The target is a bacterial Activator of Hsp90 ATPase homologue 1/2-like C-terminal domain-containing protein.

Target sequence: MKETHFSIHIHASRERVWKILWDDETFRDWADLIDEGTYMKGLLQEGQTVEFISSVNGYGVTSLVEKLRPHEYISFRHSTDTKETGQQEREQEWTGGRESYTLTEENGGTLLVIKTDIPKEQEETFAVRLPQALERIKELAEEE

Starting minibinder: QEYYFMFYPLYKLFRAALELMMEEARAAGEGDEEAVREEIVRRLSKMSESELYALVEELERRRQ

Predicted starting complex, target first:
């Protein structure tokens, strides 16, 4: 398991970039480039949980919003709990990895930094897909 | 040890396919396990979740 970070400069405000990241339609758009059919269920509130779910197979992960500073920073702690197609009861355990999104003002725009721990076998996949998703986030954020 | 992250559904299918394909390779007597694993990982890294799902279903069917 390796902590990996990706970054991109976006010519838009932090508020605009934050909206593109987490609004339902735009989240689905950029996340699809990494993992087909991914969507989020729940509200981003510090101390609460959200689910990231695949519409392809119904699998998901439950994630704790560990820290939240609107338009600046969010971190998730992912659980060992997974969701399969259909309804299954699972025990939650907050032993999973962390993933964070940091937005800072830079040169009249936003520097977006994503930090995530990636399984070794997925390093090559994410080295290709994460930059593509970041470019899509930039495209969406820079649209009028 | 497993690690959970936002895109775990993709990884779950990826791992299932990898384990099944390694099973087949061992049964077929393919000798260099590390080289076989690396080739399989390379192949699976290019697949979408839909493709991985279909592959896992096919591999599970072949085991039965």
């Amino acid at each position: 398991m390796k902590e990996t970070h990706f970054s991109i400069h976006i010519h838009a405000s932090r508020e605009r970039v934050w909206k593109i990241l987490w609004d339902d339609e735009t989240f689905r758009d950029w996340a699809d480039l990494i993992d087909e059919g991914t969507y989020m269920k729940g509200l981003l509130q510090e101390g609460q949980t959200v689910e990231f779910i695949s519409s392809v197979n119904g699998y998901g992960v439950t994630s704790l919003v560990e820290k939240l500073r609107p338009h600046e920073y969010i971190s998730f702690r992912h659980s060992t709990d997974t969701k399969e197609t259909g309804q299954q009861e699972r025990e939650q355990e907050w032993t999973g990895g962390r993933e964070s999104y940091t937005l800072t003002e830079e040169n009249g725009g936003t520097l977006l930094v994503i930090k995530t721990d990636i399984p070794k076998e997925q390093e090559e996949t994410f080295a290709v897909r994460l930059p593509q998703a970041l470019e899509r986030i930039k495209e969406l954020a820079e649209e009028e | 040890q497993e690690y959970y992250f936002m895109f775990y559904p993709l990884y779950k299918l990826f791992r299932a396919a990898l384990e099944l394909m390694m099973e087949e390779a061992r049964a077929a007597g393919e000798g260099d396990e590390e080289a076989v694993r690396e080739e399989i990982v390379r192949r699976l890294s290019k697949m979408s979740e839909s493709e991985l799902y279909a592959l896992v279903e096919e591999l599970e069917r072949r085991r039965q």

Every structure and binding outcome here is a computer prediction, not a laboratory measurement.

## Step 1: F7K/M47E

Should the binder mutations F7K/M47E go into the affinity-maturation round?

Result: No; they are predicted to undermine binding, so the starting design remains the running best. Both positions sit in binder loops. F7 nestles against the target's A31, I34, D35, T38 and F126, while M47 makes a backbone hydrogen bond to target R129. The variant cannot be placed reliably on the target. A charged lysine plausibly suits F7's largely nonpolar surroundings poorly, but neither mutation is tested alone.

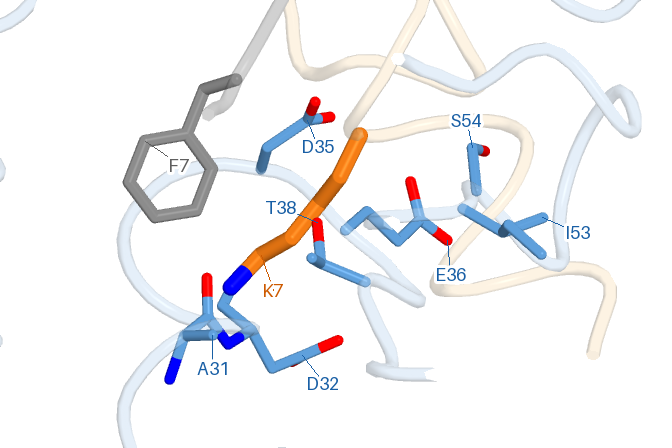
F7K overlaid on the earlier pose near target A31, D35 and T38, with the old side chain gray, the new one orange and target residues blue. Only one of the repeated predictions is pictured each time, with dashes for its possible hydrogen bonds; the discussion ignores those that don't recur across predictions.

## Step 2: M6G

Verdict on M6G?

Result: Strongly detrimental to predicted binding. From the binder's opening loop, M6 reaches the target's W22, F27, F52, E99 and Y101, and its backbone hydrogen-bonds to target H78 and E99. With glycine, no dependable binding position emerges. Removing the side chain probably leaves this aromatic pocket empty and may also loosen the loop.

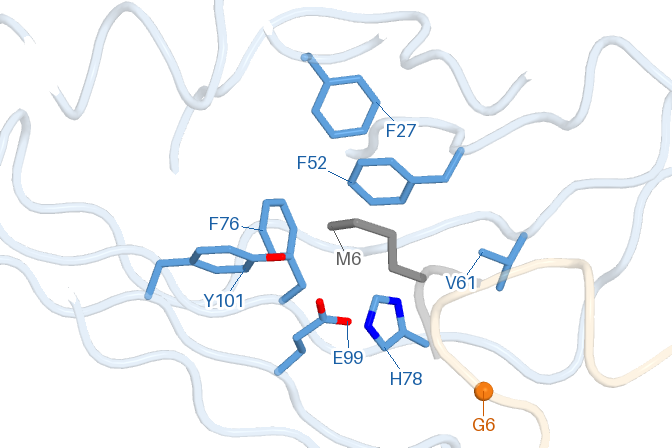
M6G overlaid on the earlier pose, with target F27, F52, H78, E99 and Y101.

## Step 3: F14V

How does F14V affect the binder's recognition of the target?

Result: Predicted recognition suffers. F14, in the binder's first helix, rests against target E121, whereas valine touches Q122 instead. Elsewhere, binder Y8, P9 and L10 pick up contacts with target D81, G60 and F126 respectively, and binder F5 loses target P119. The smaller side chain may cover this patch less well, though the contacts do not clearly explain the decline.

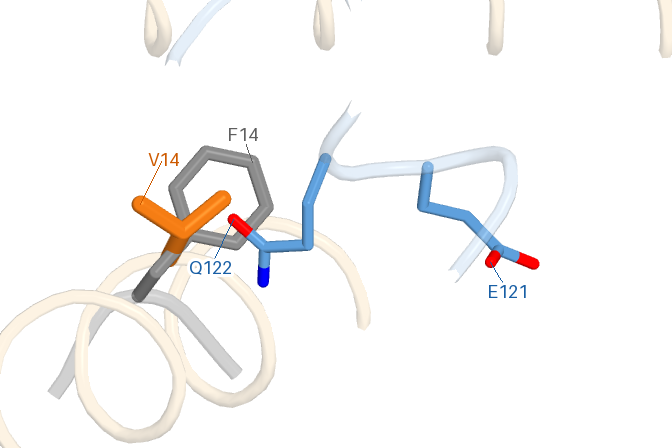
F14V beside target E121 and Q122.

## Step 4: M6Y

Does the M6Y variant lose affinity for the target?

Result: Yes, a large loss is predicted. The modelled complex becomes too uncertain to show what replaces methionine's contacts with target W22, F27, F52 and Y101. An aromatic pocket need not welcome another ring: methionine is slim and flexible, and rigid, hydroxyl-tipped tyrosine probably cannot fit the same space.

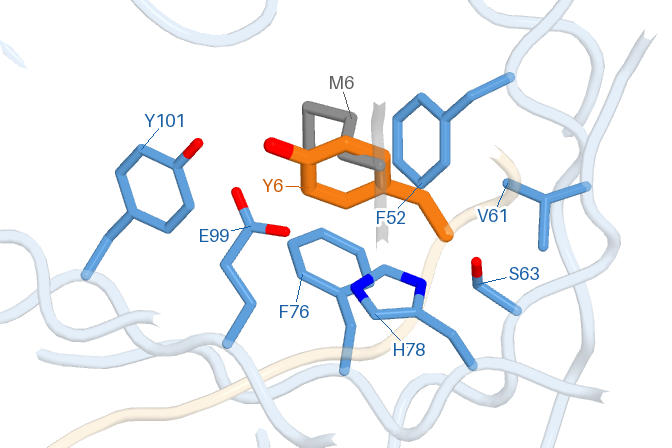
M6Y superimposed on the earlier pose, among target F52, H78, E99 and Y101.

## Step 5: Y11E/R37E

Suppose Y11E/R37E were introduced into the binder. What would happen to its binding?

Result: It would be expected to weaken. In the running best, Y11 in the first helix lies against target P119 and Q122, and R37 in the second forms a salt bridge with target E121. The variant's own contacts are uncertain. Glutamates remove both the ring and the positive charge, and they could repel E121, but the blame cannot be divided between them.

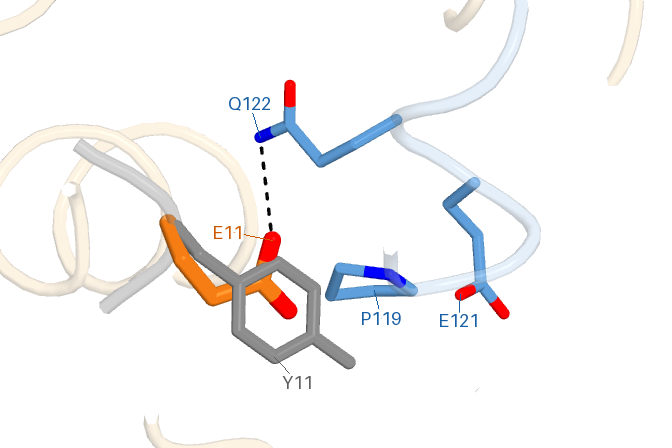
Y11E with target P119, E121 and Q122.

## Step 6: F7N

Does F7N belong in the affinity-maturation round?

Result: No; it lowers predicted binding. The binder no longer settles into a convincing position. Asparagine is small and polar, so it probably cannot replace the broad nonpolar face that phenylalanine offers the target's A31, I34 and F126.

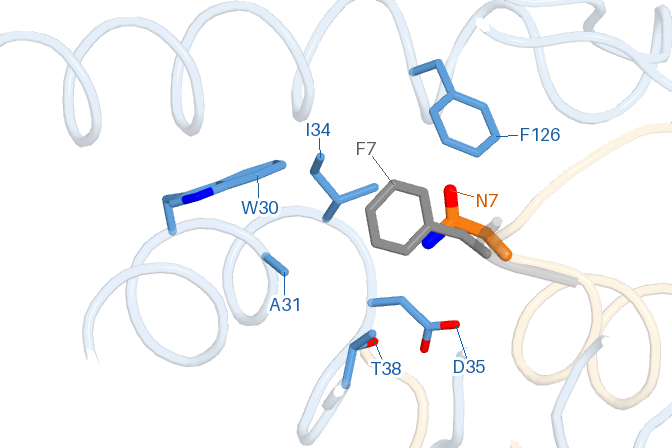
F7N among target A31, I34, D35, T38 and F126.

## Step 7: F7I

What is the verdict on F7I?

Result: Highly detrimental, according to the prediction. There is no trustworthy arrangement to compare with F7's fit between target A31, I34 and F126. Isoleucine is hydrophobic yet costs more than asparagine, which suggests that shape matters here. It branches next to the backbone and lacks the reach of a flat ring.

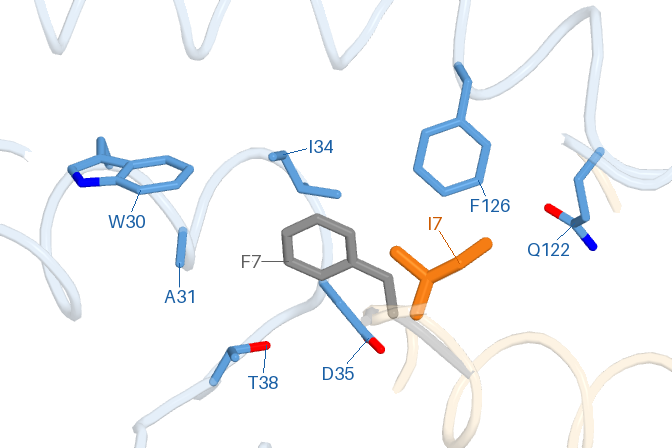
F7I with target W30, A31, I34, T38 and F126.

## Step 8: M6N

What does M6N do to recognition of the target?

Result: Computed recognition suffers badly. As with glycine and tyrosine, the binder's placement is unresolved. Asparagine is shorter than methionine, and its amide would be costly to bury among target W22, F27 and F52. Together, these substitutions suggest that the pocket needs length, flexibility and nonpolar character at once.

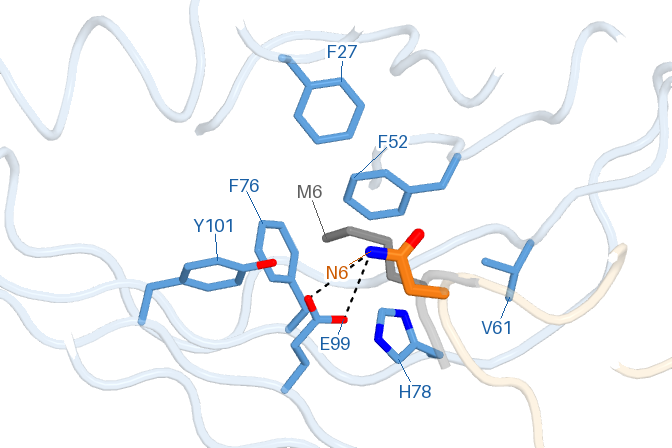
M6N among target F27, F52, H78, E99 and Y101.

## Step 9: F7I/F14N

Does the F7I/F14N variant lose affinity?

Result: Yes, predicted affinity falls sharply. The binder gives up both the loop ring that meets target I34 and F126 and the helix ring that meets target E121, and its new contacts cannot be read with confidence. F7I alone already causes a large drop, so this step says little about F14N.

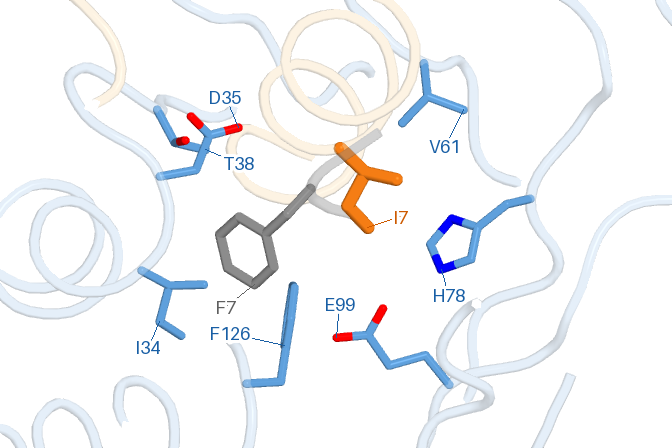
F7I laid onto the earlier pose, with target I34, D35, T38 and F126.

## Step 10: S48T/E49S

Suppose the binder carried S48T/E49S. How would its binding respond?

Result: It is predicted to improve greatly, and this variant becomes the running best. E49, in the binder's third helix, hydrogen-bonds to target S54 and N57 but holds a negative charge close to target D35. Serine gives up those bonds, hydrogen-bonds to D35 itself and stays against target V56. Binder P9 also gains contact with target G60.

In the preceding loop, binder S48 only grazes target E36, and threonine only grazes E36 and R129. Trading charge repulsion for a hydrogen bond at position 49 is therefore a plausible explanation, although neither mutation is isolated. Both carry forward.

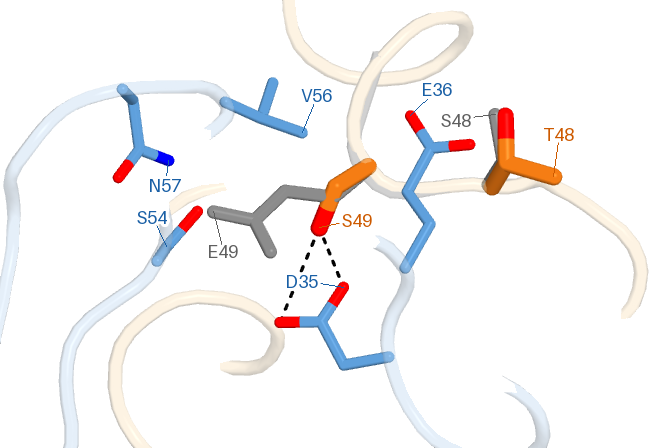
S48T/E49S near target D35, E36, S54, V56 and N57.

## Step 11: F5N

Verdict on adding F5N?

Result: Beneficial for predicted binding, so it joins S48T/E49S in the running best. F5, in the binder's opening loop, leans on target P119 and F126. Asparagine keeps the F126 contact and adds a hydrogen bond to the backbone of target D117.

Its neighbours shift too: binder Y3 leaves target M1 for H78, S79 and T80, while binder Y4 releases S79 and T80. A small amide that can pair with a target strand's backbone may seat this loop better than a bulky ring does.

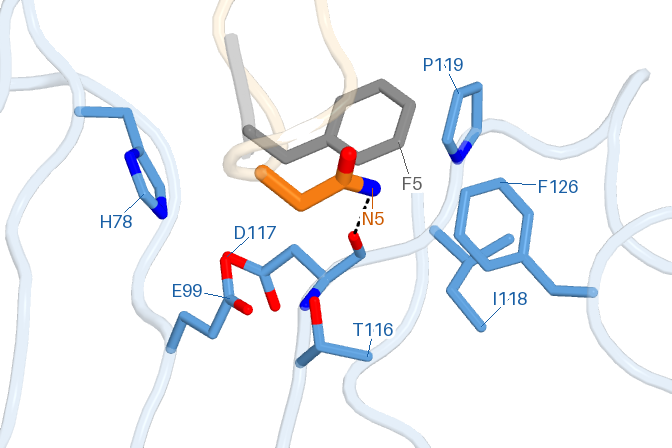
F5N beside target D117, I118, P119 and F126.

## Step 12: K12L

How well does the binder recognise the target with K12L?

Result: Predicted recognition looks essentially the same, and the running best keeps lysine. K12, in the binder's first helix, lies against target Y59 and forms a salt bridge with target D81. Leucine preserves the packing and drops the bridge, suggesting that this charge pair adds little overall or that leucine's nonpolar surface makes up for it.

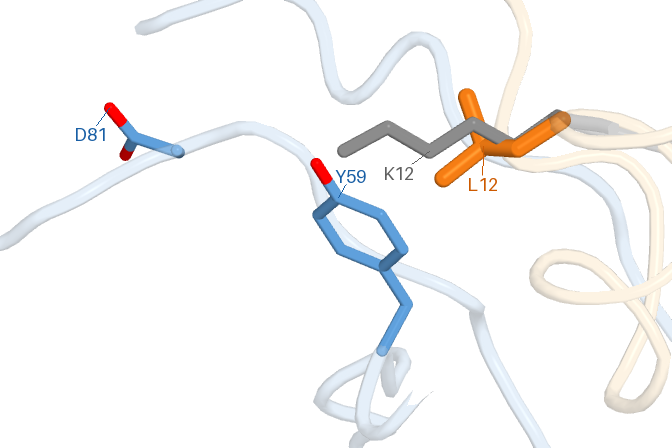
K12L with target Y59 and D81.

## Step 13: N5A/V41N

Does N5A/V41N cost the binder affinity?

Result: Yes, modelled affinity drops, and the pair is left behind. Alanine cannot make N5's hydrogen bond to the target's D117 backbone, and it merely brushes target V61, H78 and E99. In the binder's second helix, V41 sits against target E121, which asparagine hardly reaches. Binder Y3 also trades target H78, S79 and T80 for M1 and P119. Either mutation, or both, could be responsible.

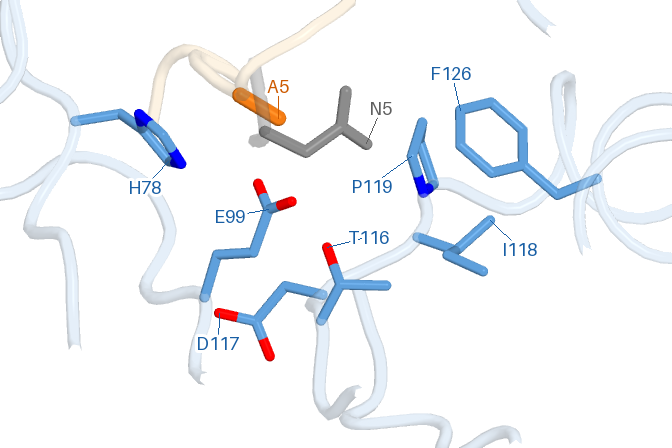
N5A near target H78, E99, D117 and F126.

## Step 14: F7W

If F7W were introduced, what would happen to binding?

Result: Little change is predicted, so phenylalanine stays. Tryptophan retains target A31, I34, T38 and F126 and exchanges D35 for W30. Nearby, binder M6 swaps target W22 for F76, and binder N5 loses target F126. The site seems able to accommodate a larger flat ring, with gains and losses roughly cancelling.

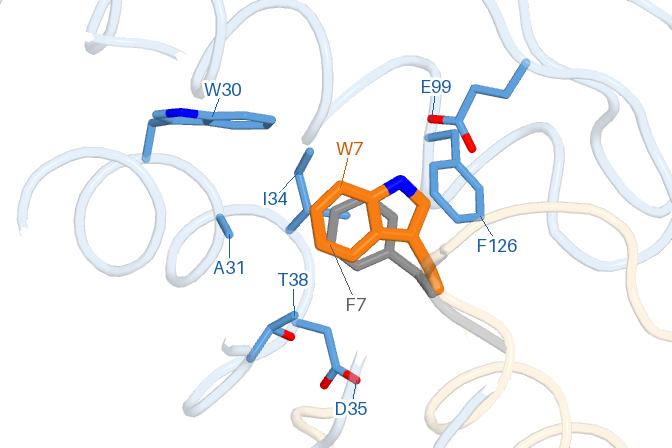
F7W among target W30, A31, I34, T38 and F126.

## Step 15: F7Y/K12L

Should F7Y/K12L go into the affinity-maturation round?

Result: No; the pair is predicted to undermine binding severely. No reliable bound arrangement is found. Because K12L alone is neutral on the same running best, F7Y is the likely cause, although a combined effect remains possible. Tyrosine adds a hydroxyl at the ring's tip, which may find neither room nor a hydrogen-bond partner near target A31, I34 and F126.

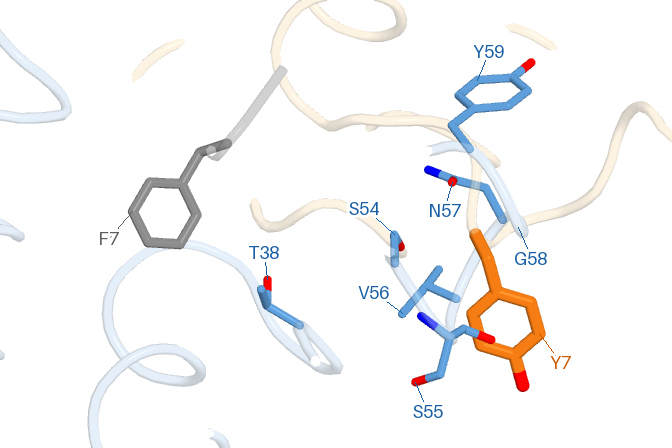
F7Y overlaid on the earlier pose, with target T38, S54, V56 and Y59.

## Step 16: S45N

Verdict on S45N?

Result: Neutral for predicted binding, so serine stays. S45, in the binder's second helix, touches target E124 and makes backbone hydrogen bonds to T125 and R129. Asparagine loses the R129 bond but adds side-chain hydrogen bonds to target T125 and the backbone of E121. Such bonds compete with water, which may explain why they bring no clear gain.

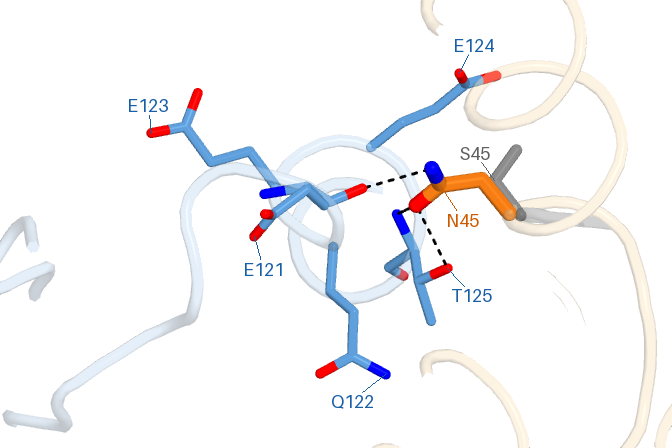
S45N alongside target E121, E124 and T125.

## What this target wants from a binder

The best design overall carries F5N/S48T/E49S. It is predicted to bind far better than the start, and its interface is modelled with confidence.

Final sequence: QEYYNMFYPLYKLFRAALELMMEEARAAGEGDEEAVREEIVRRLSKMTSSELYALVEELERRRQ

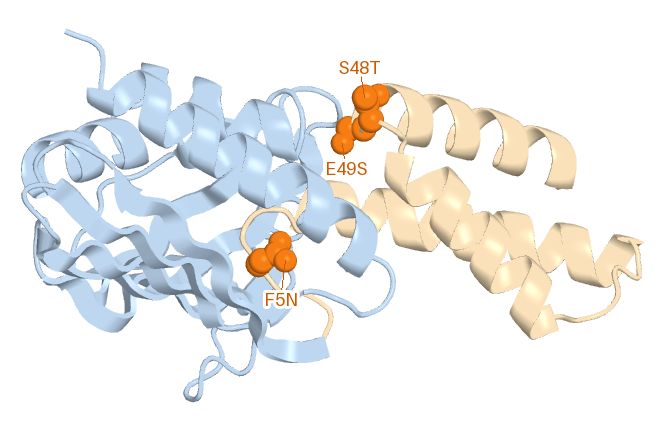
The whole final complex, with the target pale blue, the binder pale orange and side chains that differ from the start as orange spheres.

The predictions favor a binder anchored by its opening loop. Position 6 does best with slim, flexible methionine among target W22, F27, F52 and Y101; glycine, asparagine and tyrosine are all very costly. Position 7 prefers phenylalanine or tryptophan against target A31, I34 and F126. Isoleucine and asparagine are disfavored there, and so, probably, are tyrosine and lysine, each tried only alongside another mutation.

Around those anchors, the predictions favor small, well-placed polar groups. Binder N5 bonds to the target's D117 backbone, and binder S49, introduced together with T48, offers target D35 a hydroxyl in place of a like charge.

They also favor keeping phenylalanine over valine at binder position 14 and, on the less direct evidence of paired mutations, keeping Y11, R37 and V41 against the target's P119, E121 and Q122 loop. Binder positions 12 and 45 tolerate the substitutions tried. Acidic side chains facing target D35 or E121 look best avoided.